Scientist: The target is an SgcJ/EcaC family oxidoreductase from Streptomyces antibioticus.

Target sequence: MNIDTADIKAIEEIVATVEHTQRAKDTEGFLALFHPDALWTTAHGKVLIGFDAIAEFTRTVLPSSSWNGEVTYRATHIEFLRPDVAAVKIRQIYHAPEGDSEGSPLYVMTKRADGRWLVHAGQNTEVRG

Starting minibinder: SPYAARRGPGEFGMSYEEFLLAEIKIVIRHLKRSSSEEERRRLRRELRELVAEYEEVRREKAQ

Modelled complex:
């Protein structure tokens, strides 16, 4: 399977957009990344099935978050399972006055026929010290 | 606490306290629109559990 550099860049741009939209509390910008049938498990273990559930959760949480928006995301490994399906490991660091915390989520991204990549699944996982 | 891991930061940097509040809001919204008595009974039970956990988290945070 030939890996397309344009696809790697597109995936990295999605990860950067996840970071940016969280920093800006841009709820609709974040939600625009999702496939309609997306699956999500939050860091606290809430299971969200489909775009509507993900959107309800996000619209409830993100606008009212008191957190200062200091977060970094980095794609640490991109594994193409098929030319149009990628498993993406991410390192996320949340900065807070009481100290930093780290996550190691797994995203599954899929590429549409028009070439656009979407987040199809997300599993957040806390890294414990 | 053996439950500390479940209480770390979540999506969008939210605290576990904020997560519980969001869940409470969502359950209340679902209760307002539900017409199934079995579903409403389940949602009320979930709400009681969420509120109890929320109160416990607040007491620990105040210490």
């Amino acid at each position: 399977m030939n890996i397309d550099t344009a696809d790697i860049k597109a995936i990295e741009e999605i990860v950067a957009t996840v970071e940016h939209t969280q920093r800006a509390k841009d709820t609709e910008g974040f939600l625009a990344l999702f496939h309609p049938d997306a699956l999500w498990t939050t860091a606290h273990g809430k299971v969200l099935i489909g775009f509507d559930a993900i959107a309800e959760f996000t619209r409830t949480v993100l606008p009212s978050s008191s957190w200062n928006g200091e977060v970094t995301y980095r794609a640490t490994h991109i594994e193409f399972l098929r030319p149009d399906v990628a498993a993406v490991k991410i390192r996320q660091i949340y900065h807070a006055p009481e100290g930093d915390s780290e996550g190691s989520p797994l995203y599954v991204m899929t590429k549409r026929a028009d070439g656009r990549w979407l987040v199809h699944a997300g599993q957040n996982t806390e890294v414990r010290g | 606490s053996p439950y500390a891991a479940r209480r770390g930061p979540g999506e969008f940097g939210m605290s576990y306290e904020e997560f519980l509040l969001a869940e409470i809001k969502i359950v209340i919204r679902h209760l307002k629109r539900s017409s199934s008595e079995e579903e409403r009974r389940r949602l009320r039970r979930e709400l009681r559990e969420l509120v109890a956990e929320y109160e416990e988290v607040r007491r620990e945070k105040a210490q």

Colleague: All structures and binding outcomes here are computed predictions, with nothing measured in an experiment.

Scientist: How does F19V/E23N, in the binder's first helix, compare with the starting design?

Colleague: It scores below the start, which remains the incumbent. The binder's Phe19 lies against the target's His44, Lys46 and Phe57, whereas valine reaches only Phe57. Asparagine at binder position 23 still touches Lys46 but loses glutamate's salt bridge to it. Either loss could be responsible.

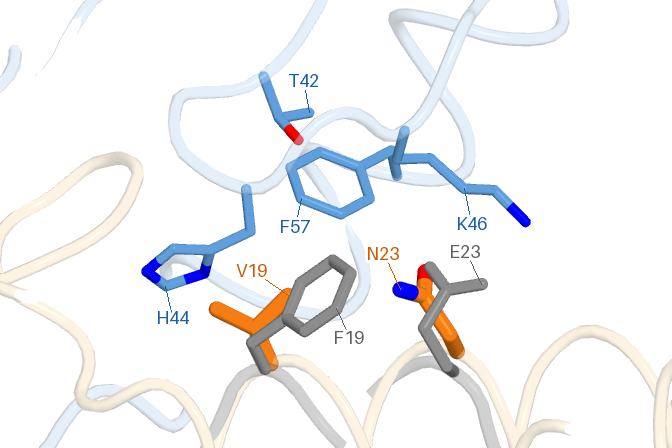
F19V/E23N, with old side chains in gray, new ones in orange, and target residues Thr42, His44, Lys46 and Phe57 in blue. Here and below, any dashes link polar atoms that lie close in one sampled model; the text follows the consensus of the predictions, so the two can differ.

Scientist: What about M14E, in the loop before that helix?

Colleague: The modelled interaction gets stronger, and this candidate becomes the incumbent. Methionine rests on the target's Phe57 and Val61; glutamate keeps Val61 and meets His44 and Ser65. The backbone at binder Gly10 and Glu11 also gains hydrogen bonds to target Tyr94. A polar side chain may suit this partly polar spot and let the loop settle better.

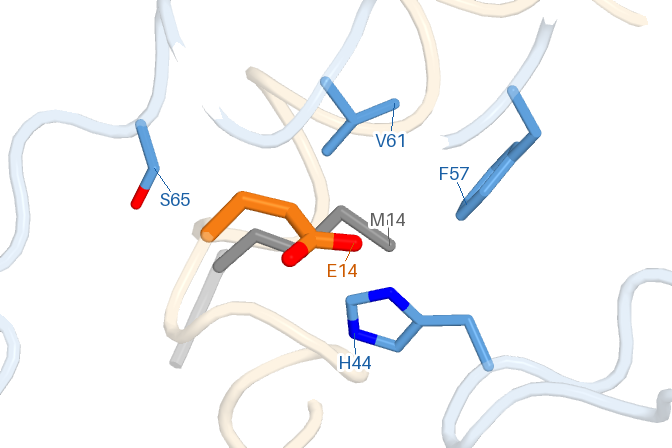
M14E beside target His44, Phe57, Val61 and Ser65.

Scientist: With Glu14 carried forward, what does E46Q do in the second helix?

Colleague: It scores level with the incumbent and is not kept. The binder's Glu46 has no consistent target contact in this design, and glutamine only grazes the target's Lys46, so little changes at the interface.

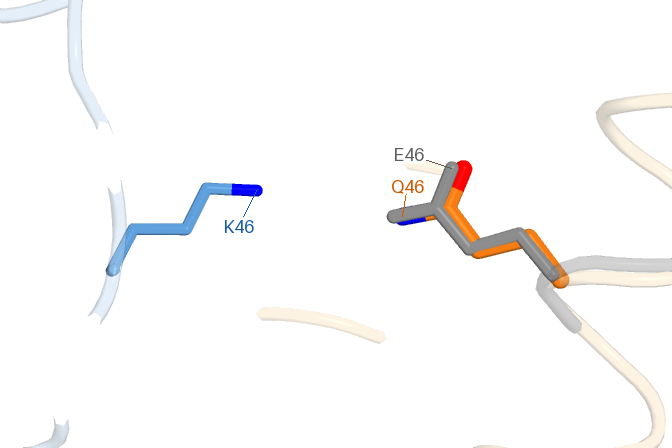
E46Q near target Lys46.

Scientist: And F12S, back in the loop?

Colleague: That substitution is predicted to be harmful, so it is dropped. The binder's Phe12 nestles among the target's Gln22, Phe30, Phe57, Thr58, Val61 and Leu62. Serine keeps the backbone hydrogen bond to target Ser65, but of that group it touches only Leu62. A small polar side chain probably leaves this largely hydrophobic pocket underfilled.

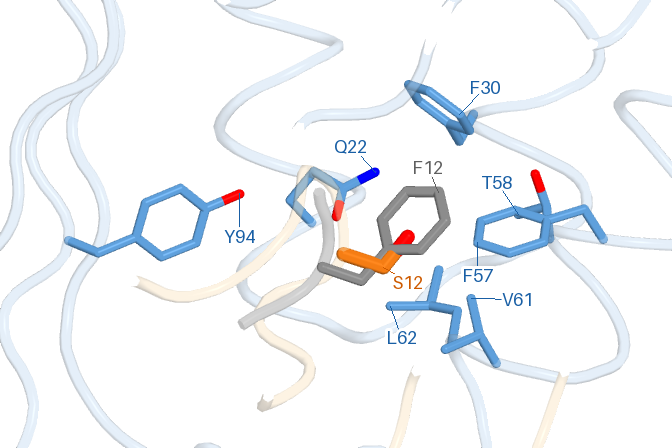
F12S among target Gln22, Phe30, Phe57, Thr58, Val61 and Leu62.

Scientist: How does R6Y/E23L fare?

Colleague: It scores above the incumbent and replaces it. In the binder's loop, Arg6 has no lasting partner, while tyrosine lies against the target's Ala43, His44 and Glu126. Nearby, binder Ala4 gains contact with His44, including a hydrogen bond between their backbones. On the first helix, Leu23 gives up the salt bridge to target Lys46 but still touches that residue and adds Phe57. Broader packing plausibly explains the gain, though neither substitution can be credited separately.

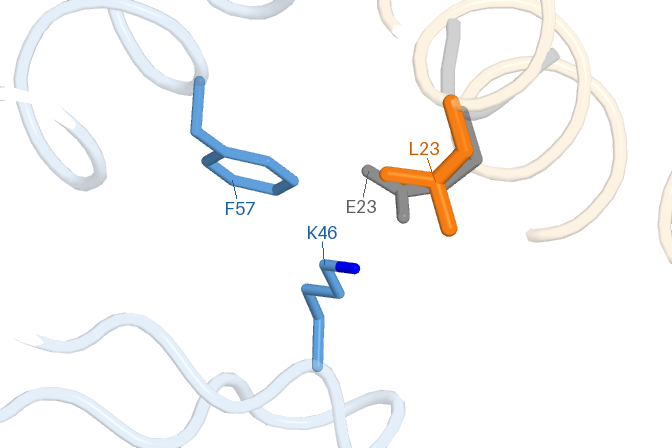
E23L beside target Lys46 and Phe57.

Scientist: The incumbent now carries Tyr6, Glu14 and Leu23. What happens with F12M/R33K?

Colleague: The pair is predicted to be harmless, but brings no gain and is not adopted. Methionine retains the target's Phe30, Thr58 and Val61 while losing Gln22, Phe57 and Leu62. On the binder's first helix, Arg33 forms a salt bridge with target Glu56 that lysine does not maintain. The binder's Gly13 gains a backbone hydrogen bond with target Trp67, which may offset some of these losses.

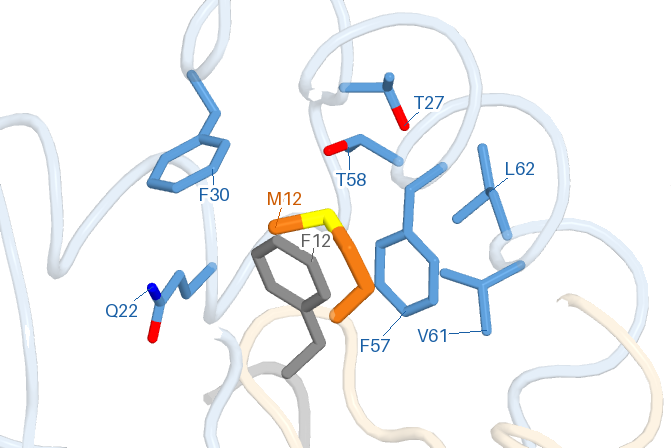
F12M among target Gln22, Phe30, Phe57, Thr58, Val61 and Leu62.

Scientist: What does F19V do by itself?

Colleague: The modelled interaction gets much weaker, so Phe19 stays. Valine again keeps the target's Phe57 and loses His44 and Lys46. The binder's loop also suffers: Ala4 leaves target His44, and Glu11 no longer rests against target Ala43. This suggests that the ring both covers its own patch and supports the loop's fit beside it.

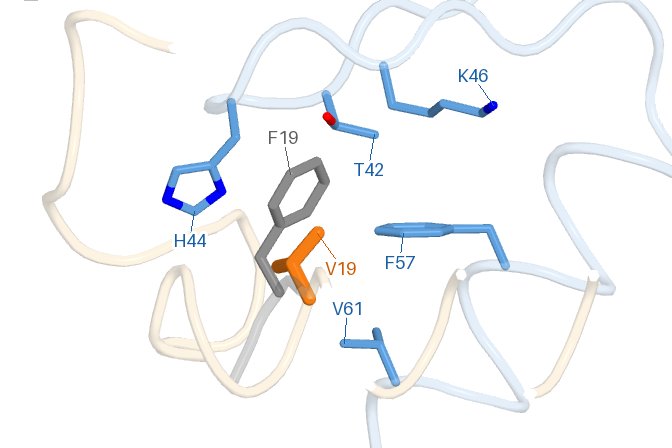
F19V near target Thr42, His44, Lys46, Phe57 and Val61.

Scientist: How about G13I in the loop?

Colleague: It scores far below the incumbent and is discarded. Glycine only brushes the target's Ser65, Trp67 and Tyr94, whereas isoleucine presses against Trp67, Val71 and Tyr94. However, binder Glu11 loses its backbone hydrogen bond to Tyr94, and binder Ala4 and Pro9 lose packing against target His44 and Ser101, respectively. The loop may need glycine's small size or backbone freedom more than it needs extra contact here.

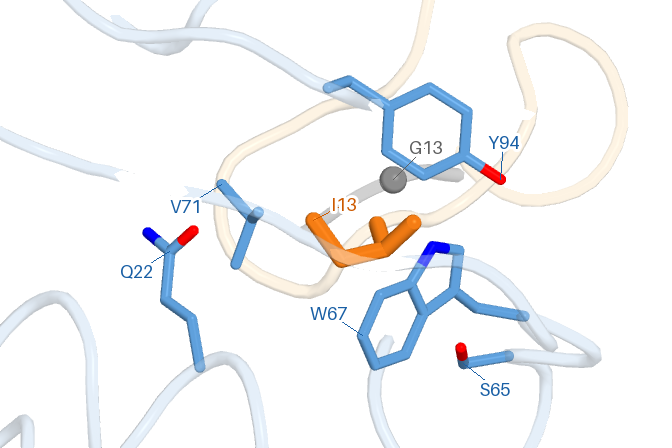
G13I near target Gln22, Ser65, Trp67, Val71 and Tyr94.

Scientist: And R29K, on the first helix?

Colleague: The modelled interaction is essentially unchanged, and arginine stays. Its salt bridge to the target's Glu56 dwindles to a glancing contact with lysine, so that bridge appears dispensable, perhaps because binder His30 and Arg33 also engage Glu56.

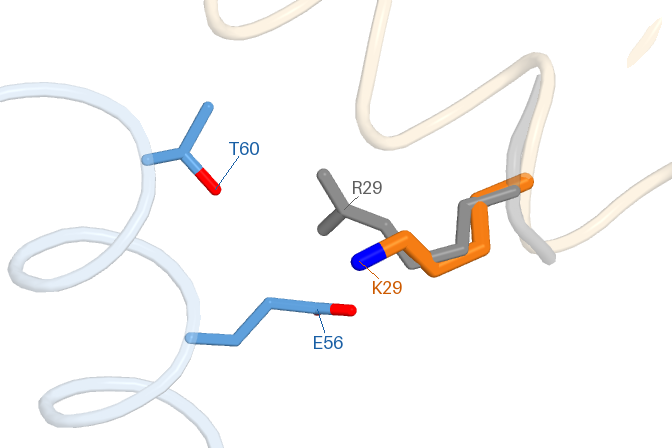
R29K near target Glu56 and Thr60.

Scientist: What about F12M alone?

Colleague: It scores about even with the incumbent, which stands. Methionine keeps the ring's target partners except Phe57. Binder Gly13 gains backbone hydrogen bonds with target Ser66 and Trp67, while binder Glu11 loses hydrogen bonds to target Tyr94 and Asn124. A long, flexible hydrophobic side chain seems an adequate stand-in for the ring.

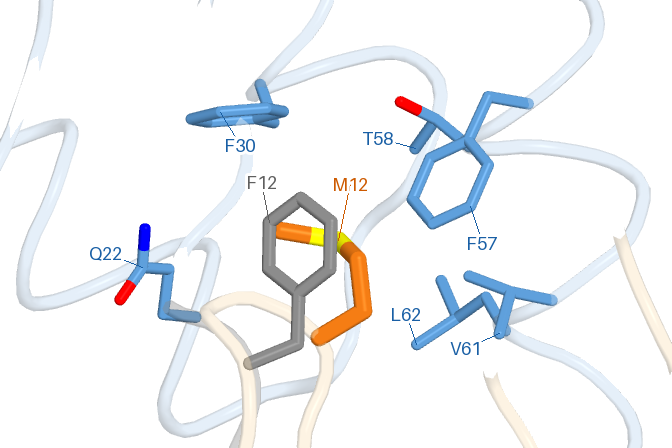
F12M with target Gln22, Phe30, Phe57, Thr58, Val61 and Leu62.

Scientist: What comes of A22V/E46D, one substitution in each helix?

Colleague: Together they are predicted to be harmful, and neither is kept. Binder Ala22 skims the target's Thr60 and Val61, while valine sits firmly against both and Phe57. In this incumbent, binder Glu46 has a salt bridge to target Lys46, which the shorter aspartate loses. Binder Ala4 and Glu11 lose hydrogen bonds too. The cost could come from the missing bridge, from valine shifting the helix, or both.

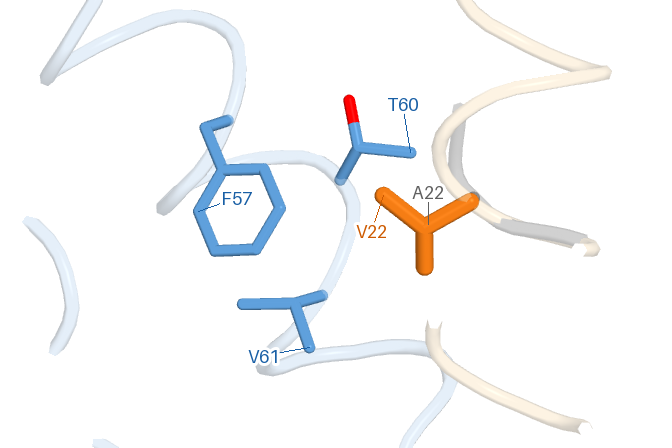
A22V beside target Phe57, Thr60 and Val61.

Scientist: How does the loop take F12I/E14Y?

Colleague: The modelled interaction weakens, so the incumbent holds. Isoleucine keeps the target's Gln22, Phe30 and Leu62 but misses Phe57, Thr58 and Val61. Tyrosine retains glutamate's contacts with target His44 and Val61 and adds Phe57. Both positions lose their backbone hydrogen bonds to target Ser65. Branched isoleucine may fit the pocket poorly, but tyrosine could share the blame.

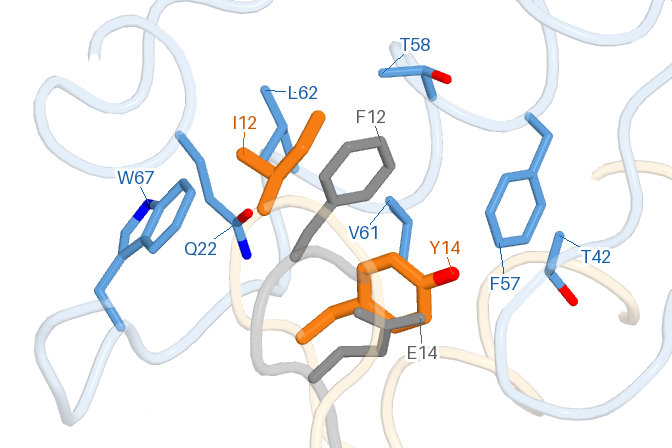
F12I/E14Y near target Gln22, Phe57, Thr58, Val61, Leu62 and Trp67.

Scientist: And F12W?

Colleague: This candidate roughly ties with the incumbent and is not carried forward. Tryptophan keeps all of phenylalanine's partners and extends to the target's Thr21 and Lys25. Meanwhile, binder Glu11 loses its hydrogen bond to target Asn124, and binder Glu14 lets go of target His44 and Ser65. The pocket seems to accept a larger ring, with gains and losses perhaps cancelling.

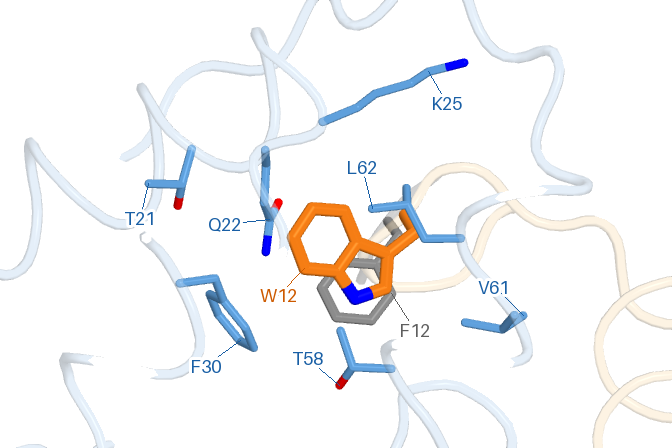
F12W among target Thr21, Gln22, Lys25, Phe30, Thr58, Val61 and Leu62.

Scientist: What does E55R do in the second helix?

Colleague: It is predicted to be neutral, and glutamate stays. Neither side chain makes a sustained contact with the target, which probably explains why reversing the charge matters so little.

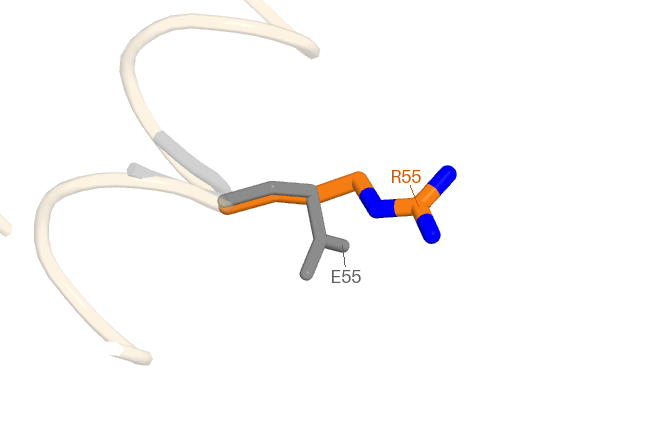
E55R, with no target residue close enough to be drawn.

Scientist: How does F19L/R33M compare?

Colleague: It scores below the incumbent and is set aside. Leucine holds the target's His44 and Phe57 but loses Lys46, and methionine cannot form arginine's salt bridge to target Glu56. Binder Ala4 also comes away from His44, as it does with F19V alone. That resemblance points toward position 19, although this pair does not separate the effects.

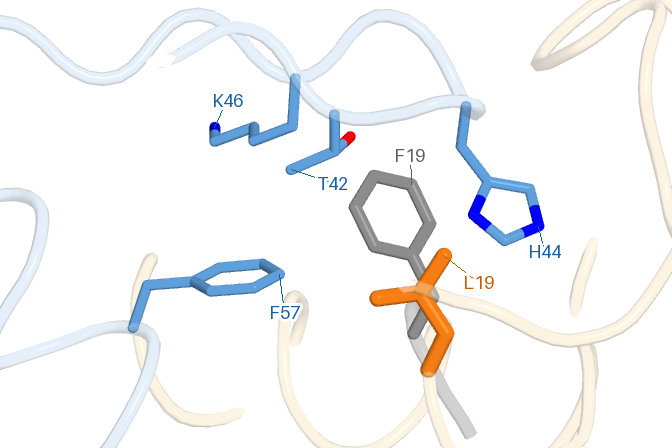
F19L near target Thr42, His44, Lys46 and Phe57.

Scientist: What about F19D?

Colleague: It is predicted to be very harmful, and the incumbent stays. Aspartate touches the target's His44 and Phe57 and even hydrogen bonds to His44, but loses Lys46. Binder Ala4 again leaves His44, and binder Glu11 loses contact with target Thr42. The new bond probably cannot repay removing a broad ring and placing a charge against Phe57.

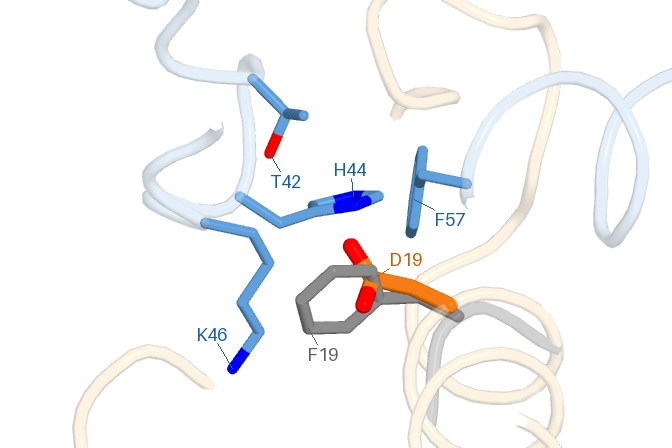
F19D near target Thr42, His44, Lys46 and Phe57.

Scientist: Which design is best overall?

Colleague: The one carrying R6Y/M14E/E23L, which scores far above the start and has a confidently predicted interface.

Final sequence: SPYAAYRGPGEFGESYEEFLLALIKIVIRHLKRSSSEEERRRLRRELRELVAEYEEVRREKAQ

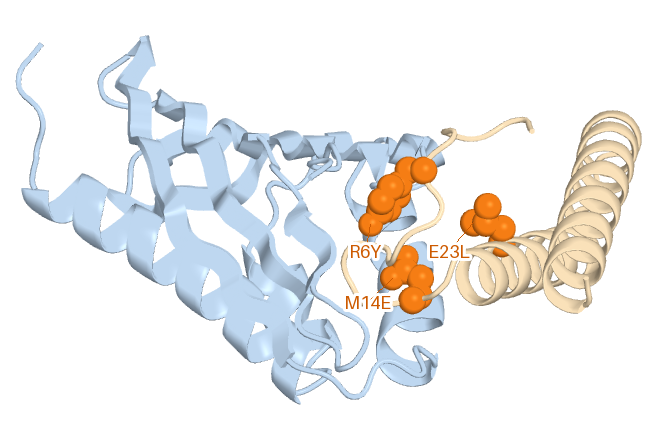
The final complex, with the target in pale blue, the binder in pale orange and the R6Y/M14E/E23L side chains as orange spheres.

Scientist: So what does this target want from a binder?

Colleague: The predictions favor two hydrophobic anchors and a closely fitted loop. Binder position 19 does best with phenylalanine, spanning the target's His44, Lys46 and Phe57. Position 12 needs a sizeable hydrophobic side chain for the pocket around target Phe30, Val61 and Leu62, with phenylalanine, methionine and tryptophan scoring alike.

In the binder's loop, they favor glycine at 13, glutamate at 14 and, as a pair with leucine at helix position 23, tyrosine at 6. The binder's Glu11, Glu18, Ile26 and His30 also contact the target, but their preferences are untested. Lysine is tolerated at 29, as is arginine at 55, away from the interface.

They disfavor a small polar residue at 12, valine or aspartate at 19, and bulk at 13, as well as the combinations F12I/E14Y, A22V/E46D and F19L/R33M. Added contact at one position does not by itself improve predicted binding, particularly when the loop loses hydrogen bonds in exchange.